The target is a DUF4351 domain-containing protein from Pseudomonadota, possibly a single domain of it.

Target sequence: MQGRIEGEQRGIIKGEAYALQRLLQKRFGPLSEDLLARLQTARVDELELWLDRALDADTLAGVFAQ

Starting antibody Fv, numbered sequentially along each chain: VH: QVQLQESGPGLVKPSETLSLTCTVSGGSLSRGFQIWGWIRQPPGKGLEWIGSILNRRLTFYNPSLKSRVTISVDTSKNQFSLKMNSMTAADTAVYYCARPVIYYDESLGVDLVTFFEYWGQGTLVTVSS VL: QSALTQPPSVSGAPGQRVAISCTGSSANIGDGFVVHWYQQLPRTAPKLLIYGNNKRPSGVPDRFSGSQSGTSASLVITGLQPEDEADYFCQSEEDDFEILVFGTGTKVTVL

In silico complex, binder last:
């Protein structure tokens, strides 16, 4: 299958991680180095879960809880 | 393989509410970190982004339109919708649903880029008495 | 409300070069903000032509190129073909994915 955008899937996943980072920082302020690292290595299913929580959680801990 | 198709009335009276629906095929609105959007184009003029919805619930709107626009998702029908209140003749346009992509590429020297990868065919909405 | 400024029209003969400007501000072009371009053939939806200032998606001919300098961007078409007659739009953003901005559009006429 010919892709229209080079590196599309990898760039999309990283874009989603940075978008979530931006949304969390707007609500909770700067993120720790540990949380930044978790975002940058997250799977798509993790990013989806954390985004769903980010709108309702009262704390960062609530977003990233297991 | 994602395809988008707009549906709704082609004629709306002044002061009434426009209601459009975009049906998505070849993909699911209930899954993933997904964003969906609406864009319009008055006849013979440029494109205007109306708004987007992220992850079925987080909405972003063009500041000039936000007071009268609502975007929502119906996952059971795999559709997302646009409602725009208080229509006037200035709102006559072709309305497109589209799928923006939030993308990161270190070679661009920026954090994020957002562009529109998939577009519906567009539907003309005329506001006339 | 805000839009990127483009010339309303440009024209050229087959084989010639045309350039389309896209003028914005420091809020939406340059300093970490890039420009994307779309081609809109008559009675069709726009199609992505250039992204990230100068990158061509697969399938876009190399006679289309883009650049950015300061708070402006440019789309260049070399070797102009009759099928290039279309409307062209630039697009950027003012708060990443939260505010998206299109240009006013440029009609390219092939003489």
């Amino acid at each position: 299958m010919q892709g229209r955008i080079e590196g599309e899937q990898r760039g999309i996943i990283k874009g989603e991680a940075y978008a979530l980072q931006r949304l969390l920082q707007k609500r909770f302020g700067p993120l720790s180095e540990d949380l930044l690292a978790r975002l940058q290595t997250a799977r798509v299913d993790e990013l989806e879960l954390w985004l769903d929580r980010a709108l309702d959680a009262d704390t960062l801990a609530g977003v990233f809880a297991q | 393989q994602v395809q988008l198709q707009e549906s709704g009335p082609g004629l709306v009276k002044p002061s009434e509410t426009l209601s459009l629906t975009c049906t998505v095929s070849g993909g699911s609105l209930s899954r993933g970190f997904q964003i969906w959007g609406w864009i319009r184009q008055p006849p013979g003029k440029g494109l205007e982004w109306i708004g987007s919805i992220l992850n079925r619930r987080l909405t972003f709107y063009n500041p000039s339109l936000k007071s009268r626009v609502t975007i929502s998702v119906d996952t059971s029908k795999n559709q997302f919708s646009l409602k725009m209140n208080s229509m006037t003749a200035a709102d006559t346009a072709v309305y497109y649903c589209a799928r923006p992509v939030i993308y990161y590429d270190e070679s661009l020297g920026v954090d994020l880029v957002t562009f529109f990868e998939y577009w519906g065919q567009g539907t003309l909405v005329t506001v006339s008495s | 409300q805000s839009a990127l400024t483009q010339p309303p029209s440009v024209s050229g003969a087959p084989g010639q070069r045309v350039a389309i400007s896209c003028t914005g501000s420091s809020a939406n072009i340059g300093d970490g903000f890039v420009v994307h371009w779309y081609q809109q053939l008559p009675r069709t939806a726009p199609k992505l032509l250039i992204y990230g200032n100068n990158k061509r998606p697969s399938g876009v001919p190399d006679r289309f190129s883009g650049s950015q300098s300061g708070t402006s961007a440019s789309l260049v078409i070399t070797g102009l073909q009759p099928e290039d007659e279309a409307d062209y739009f630039c697009q950027s953003e003012e708060d990443d994915f939260e505010i998206l901005v299109f240009g006013t559009g440029t009609k390219v006429t092939v003489l």

All structures and binding effects described here are computed predictions, not experimental observations.

The first candidate substitutes N to F at heavy-chain position 55 and F to V at light-chain position 97, and is a poorer predicted binder than the starting design. In CDR-H2, F55 still rests against target L51 but cannot make the hydrogen bond that asparagine offered to target D52. In CDR-L3, the smaller valine loses the hydrophobic contact with target A19 and L23, and the binding pose shifts. Either substitution could be responsible, and neither is kept.

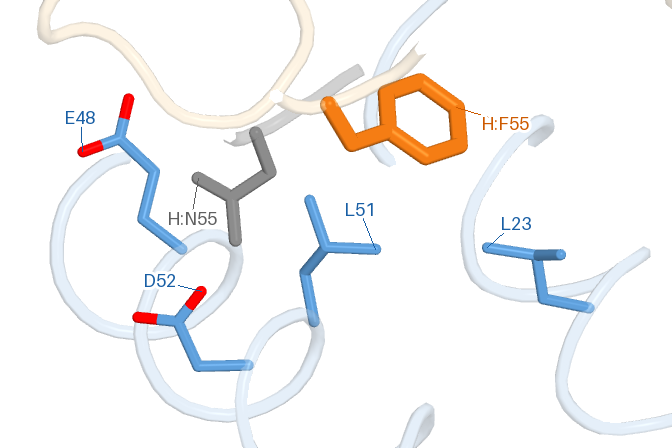
Heavy-chain N to F at position 55 near target L23, E48, L51 and D52, with the old side chain gray, the new one orange and target residues blue. Only one of the repeated predictions is pictured each time, with dashes for its possible hydrogen bonds; the text follows the consensus of the predictions, so the two can differ.

The next candidate combines heavy-chain G to A at position 32, Y to W at 103 and F to Y at 115 with light-chain F to V at 97. The calculation disfavors it. The original Y103 lies against target E8, G11 and I12, and F115 against target I5. The new complex cannot be modelled reliably, so the fate of these contacts is unknown, and the starting design remains the running best.

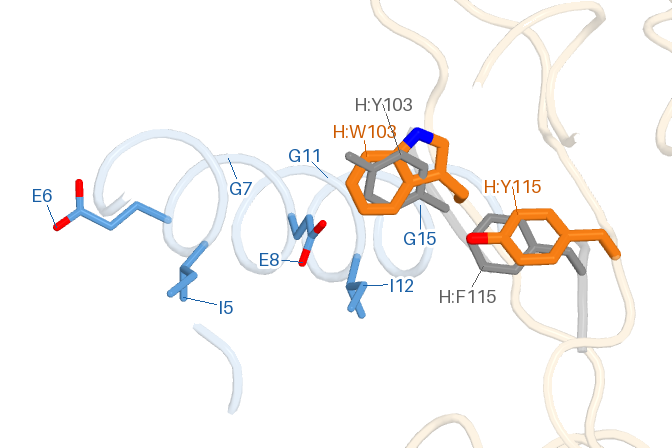
Heavy-chain Y to W at position 103 and F to Y at 115, with target I5, E8, G11 and I12.

With G to P at heavy-chain position 32 and S to Y at light-chain position 58, predicted binding is about the same. Proline in CDR-H1 settles against target E48, which glycine only grazed, while Y58 in CDR-L2 loses the backbone hydrogen bond to target R4. A gain and a loss may be cancelling. The running best is unchanged.

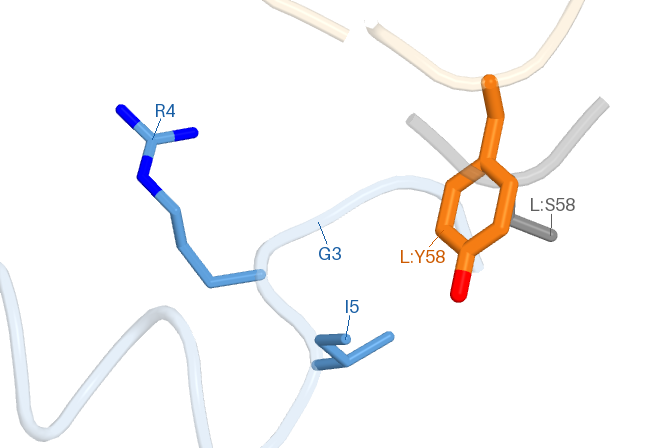
Light-chain S to Y at position 58, with target G3, R4 and I5.

Heavy-chain F to L at position 33, R to N at 56 and D to W at 111, together with light-chain E to D at 98, give a much poorer predicted binder. The original F33 spans target E16, A19, L20, L47 and L51, a largely hydrophobic patch that leucine might fill less well. Heavy-chain R56 and light-chain E98 form salt bridges with target D52 and K26, respectively. No trustworthy structure emerges to locate the problem, and the set is dropped.

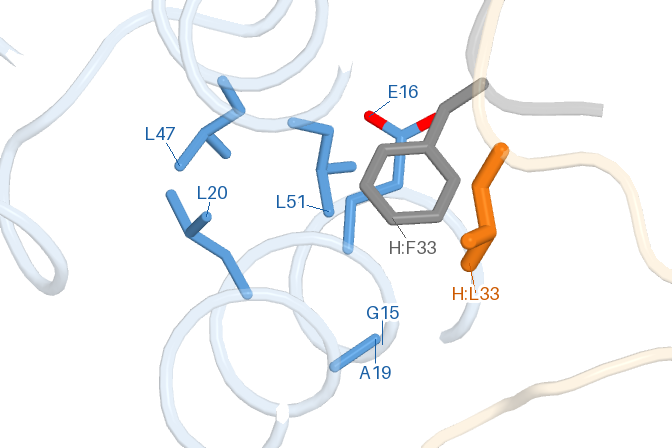
Heavy-chain F to L at position 33, with target E16, A19, L20, L47 and L51.

Substituting E to Y at heavy-chain position 117 and P to Q at light-chain position 57 makes little difference to the calculation. Tyrosine loses the glutamate's marginal contact with the target, and glutamine only brushes target R4 and E8, whereas proline sat against R4 and I5. A new salt bridge between heavy-chain D111 and target R22 may compensate. Neither substitution is carried forward.

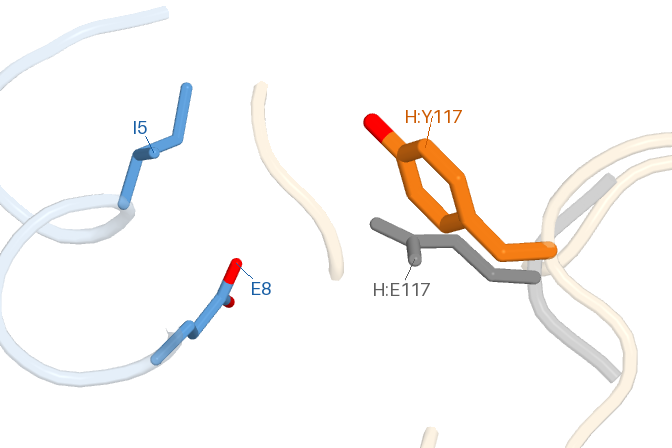
Heavy-chain E to Y at position 117, with target I5 and E8.

A candidate with heavy-chain Y to L at position 103, E to Q at 106 and V to P at 110, plus light-chain D to S at 96, is predicted to bind more tightly. L103 in CDR-H3 covers target E8, G11 and I12 as tyrosine did, so an aromatic ring seems unnecessary there. Positions 106 and 110 make no lasting contact. S96 gives up a salt bridge but stays against target R22, now joined by light-chain F97, and light-chain Y51 gains a hydrogen bond to target E8. The credit cannot be divided, and all four substitutions enter the running best.

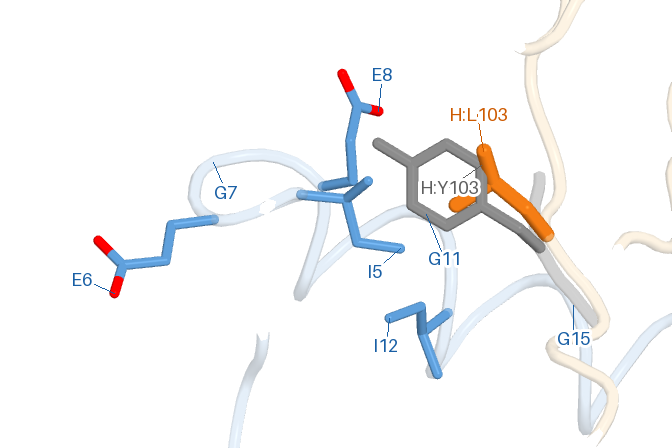
Heavy-chain Y to L at position 103, with target E8, G11 and I12.

G to A at heavy-chain position 32, this time alone, is favored by the calculation. Alanine makes firm contact with target E48, and neighboring heavy-chain F33 gains contact with target L47 and E48. The added methyl group probably fills a small gap and may also steady the loop. This candidate becomes the running best.

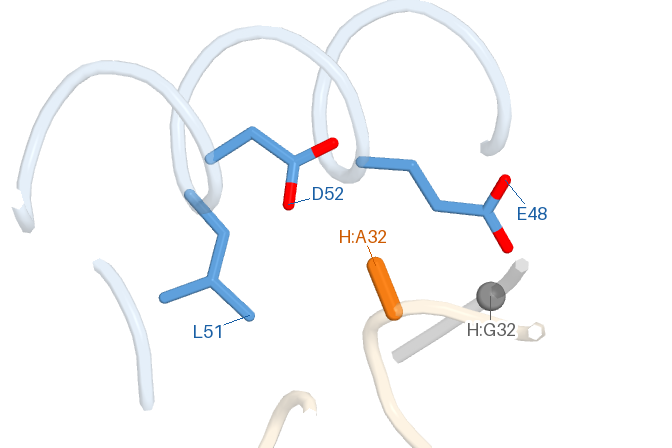
Heavy-chain G to A at position 32, with target E48, L51 and D52.

Heavy-chain F to P at position 115 and Y to H at 118, with light-chain Y to T at 51 and S to T at 58, are strongly disfavored by the calculation. F115 and Y51 had both covered target I5, Y51 also hydrogen-bonding to target E8, while Y118 touched target Q2 and S58 bonded to the backbone of target R4. None of the replacements holds a contact, and the antibody sits differently. Losing its hold on the target's N-terminal segment is a likely cause, and the set is discarded.

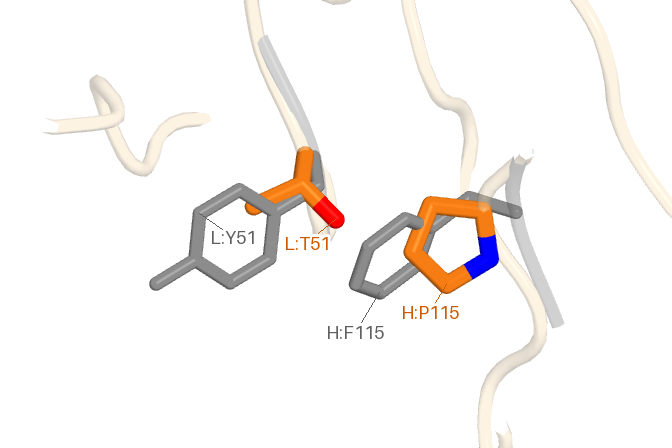
Light-chain Y to T at position 51 and heavy-chain F to P at 115, with the old binder laid onto the new pose and no target residue close enough to draw.

With heavy-chain T to P at position 59 and V to Q at 101, the antibody is predicted to bind more weakly. Position 59 stays clear of the target. V101 in CDR-H3 touches both target I5 and I12, but glutamine keeps only I12. A polar amide may suit these isoleucines poorly, although proline could also disturb CDR-H2. The running best stands.

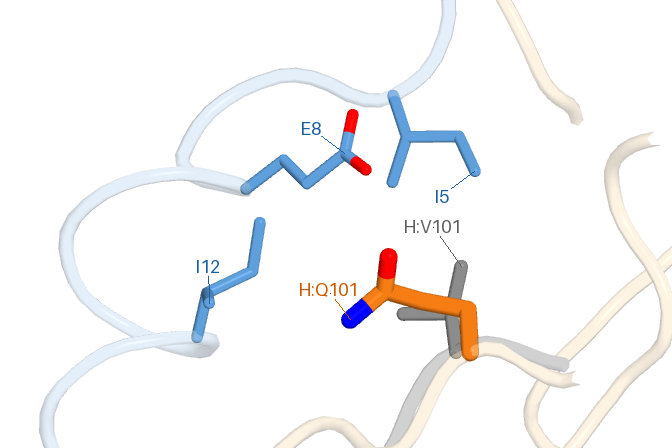
Heavy-chain V to Q at position 101, with target I5, E8 and I12.

Heavy-chain R to G at position 56 and D to I at 105 produce a better predicted binder. Glycine gives up the salt bridge to target D52, while isoleucine, without touching the target, removes a negative charge near target E8. Relief of that repulsion may contribute. CDR-H1 also engages differently: heavy-chain F33 leaves target L47 and E48, but S30 and A32 gain backbone hydrogen bonds to target Q9 and E16, and R31 meets target I12. Both substitutions join the running best.

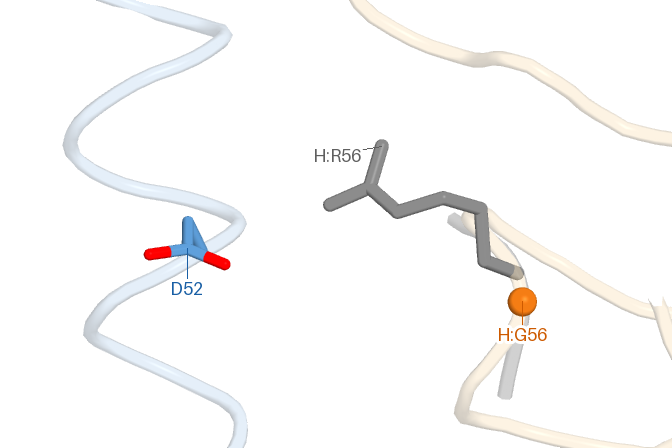
Heavy-chain R to G at position 56, with target D52.

The next candidate carries heavy-chain L to R at position 103, Y to L at 104 and P to N at 110, and light-chain S to D at 96. It is predicted to bind far more weakly. Arginine scarcely reaches target I12, where leucine fitted against G11 and I12. L104 loses the backbone hydrogen bond to target G11, and N110 lacks the contact that proline now makes with target Y18. The pose moves and the recently gained CDR-H1 contacts disappear. D96 restores its salt bridge to target R22, apparently too little to compensate, and nothing is kept.

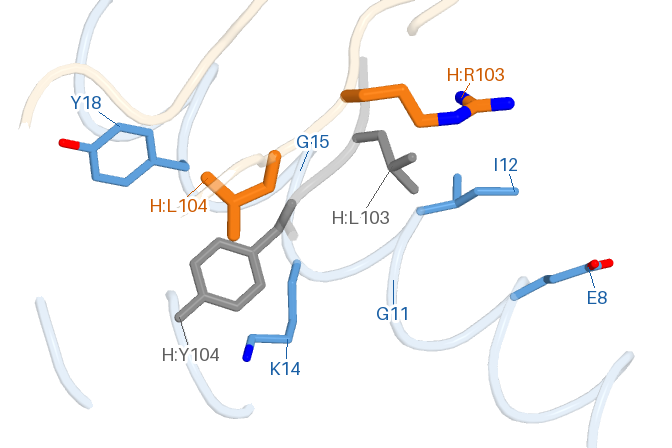
Heavy-chain Y to L at position 104 and L to R at 103, with target G11, I12, K14 and Y18.

Heavy-chain P to L at position 100 and Y to D at 104, with light-chain G to E at 30, are favored by the calculation. Aspartate preserves the backbone hydrogen bond to target G11 and the contacts with target K14 and Y18. Its charge may suit the nearby lysine, though no salt bridge is seen. The other two positions do not touch the target but could influence loop shape, and heavy-chain A32 now reaches target V44. All three pass into the running best.

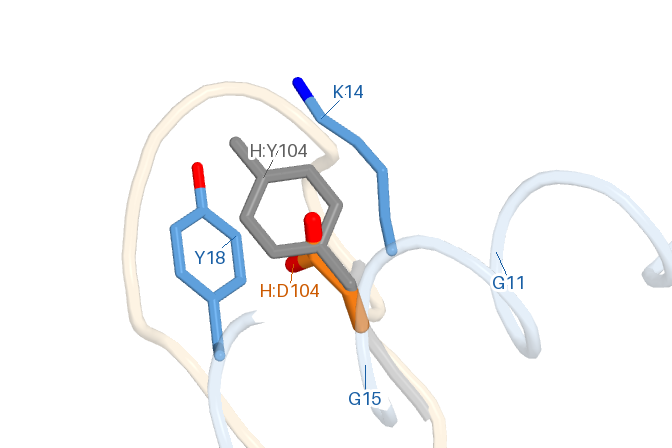
Heavy-chain Y to D at position 104, with target G11, K14, G15 and Y18.

A much poorer predicted binder results from heavy-chain N to Y at position 55, R to K at 57 and G to M at 109, with light-chain S to R at 58. Y55 still meets target L51, M109 stays clear, and R58 keeps the backbone hydrogen bond to target R4. In CDR-H2, lysine retains the salt bridge to target D52 but loses arginine's bonds to target D56 and the D52 backbone. The broader guanidinium group probably serves this acidic pair better. Some CDR-H1 contacts also go, and the candidate is set aside.

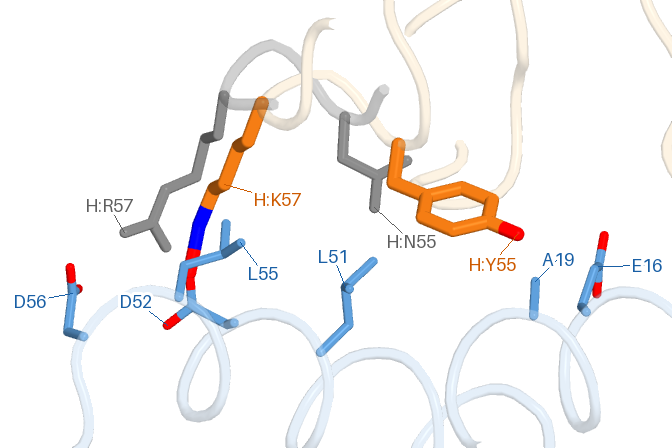
Heavy-chain R to K at position 57 and N to Y at 55, with target L51, D52, L55 and D56.

V to Q at heavy-chain position 101, now paired with D to A at light-chain position 31, is strongly disfavored by the calculation. Glutamine touches both target I5 and I12 this time, so its polarity or shape may matter more than its reach. Light-chain position 31 makes no contact, yet CDR-H1 loses its hold on target Q9, I12 and E16. The running best keeps its valine and aspartate.

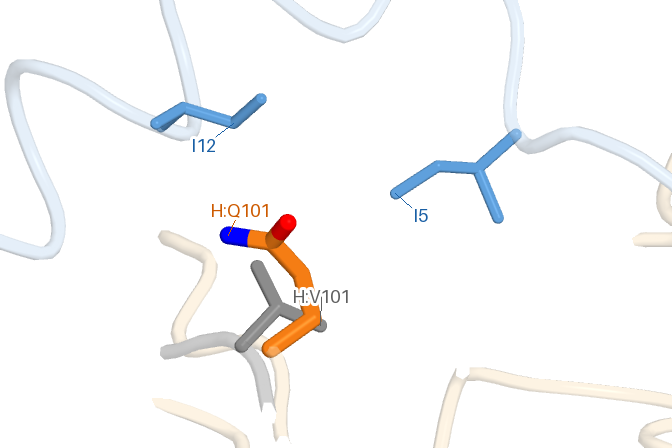
Heavy-chain V to Q at position 101, with target I5 and I12.

The single substitution V to T at heavy-chain position 113 is predicted to weaken binding. Neither residue holds a contact with the target, but the same CDR-H1 interactions are lost. A hydroxyl in place of a methyl group may upset packing within the antibody, and the substitution is not kept.

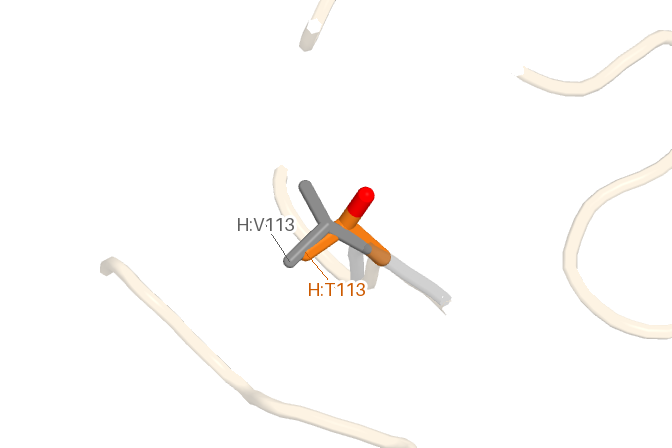
Heavy-chain V to T at position 113, with no target residue close enough to draw.

Light-chain E to L at position 94 and L to Q at 100 give a poorer predicted binder. Both CDR-L3 positions lie away from the target before and after. CDR-H1 again lets go of target Q9, I12 and E16, which suggests an indirect effect. The running best is retained.

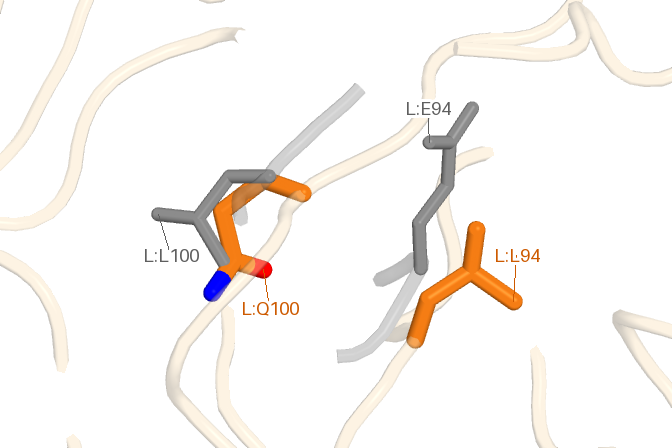
Light-chain E to L at position 94 and L to Q at 100, with no target residue close enough to draw.

With heavy-chain V to N at position 101, D to L at 104 and G to R at 109, plus light-chain S to D at 96, predicted binding is far weaker. Asparagine loses both target I5 and I12, and R109 finds no partner. As before, L104 touches target K14 and Y18 but lacks the backbone bond to G11. The salt bridge from D96 to target R22 again fails to offset the apparent losses, and the set is dropped.

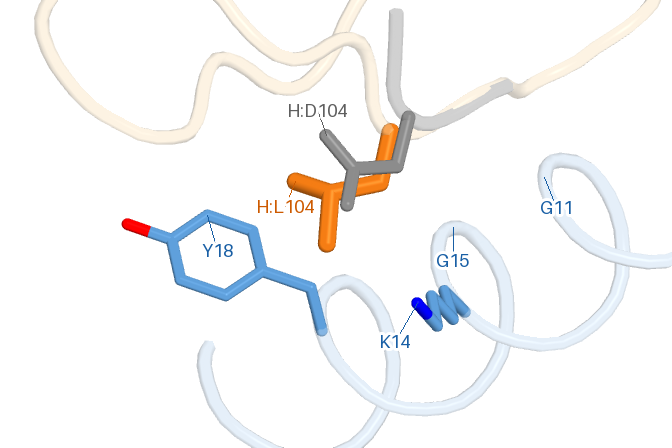
Heavy-chain D to L at position 104, with target G11, K14, G15 and Y18.

L to Q at light-chain position 100, on its own, is predicted to bind far more weakly. The position has no direct contact, yet heavy-chain Q1, S30 and R31 lose their interactions with target Q2, Q9 and I12. Leucine may support the antibody's loops from within, but the contacts do not explain why the penalty is larger than it was alongside light-chain L94. The substitution is not kept.

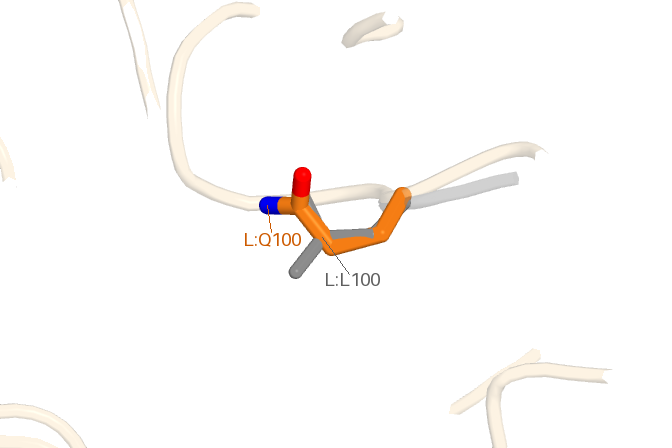
Light-chain L to Q at position 100, with no target residue close enough to draw.

The best design overall is a far better predicted binder than the start, with a confidently modelled interface. It carries heavy-chain A32, G56, L100, L103, D104, I105, Q106 and P110, and light-chain E30 and S96.

Final sequence: VH: QVQLQESGPGLVKPSETLSLTCTVSGGSLSRAFQIWGWIRQPPGKGLEWIGSILNGRLTFYNPSLKSRVTISVDTSKNQFSLKMNSMTAADTAVYYCARLVILDIQSLGPDLVTFFEYWGQGTLVTVSS VL: QSALTQPPSVSGAPGQRVAISCTGSSANIEDGFVVHWYQQLPRTAPKLLIYGNNKRPSGVPDRFSGSQSGTSASLVITGLQPEDEADYFCQSEEDSFEILVFGTGTKVTVL

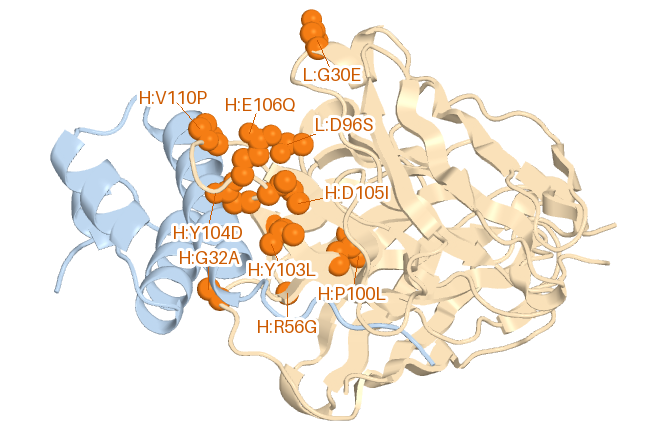
The final complex, with the target pale blue, the binder pale orange and the side chains that differ from the start as orange spheres.

The predictions favor hydrophobic coverage of the target's helices: heavy-chain F33 over target A19, L20 and L51, heavy-chain L58 and light-chain F97 at target L23, and aliphatic heavy-chain residues at 101 to 103 and 112 along target I12 to A19. Aromatic heavy-chain F115 and light-chain Y51 cover target I5. Alanine is preferred to glycine at heavy-chain position 32, the only gain traced to a single substitution.

Polar contacts complete the modelled interface, with heavy-chain R57 facing target D52 and D56, and acidic light-chain D95 and E98 facing target R22 and, for E98, K26. Backbone hydrogen bonds from CDR-H1 to target Q9 and E16, and from heavy-chain position 104 to target G11, accompany the best predictions. Not every salt bridge is needed, since those at heavy-chain 56 and light-chain 96 are given up in favored candidates.

The predictions argue against polar replacements at heavy-chain 113 and light-chain 100, even though neither touches the target. More tentatively, because these were only tried in combination, they discourage amides at heavy-chain 101, leucine at 104, an acid at 105, aromatics at 55, and the loss of the aromatic rings that cover the target's hydrophobic residues.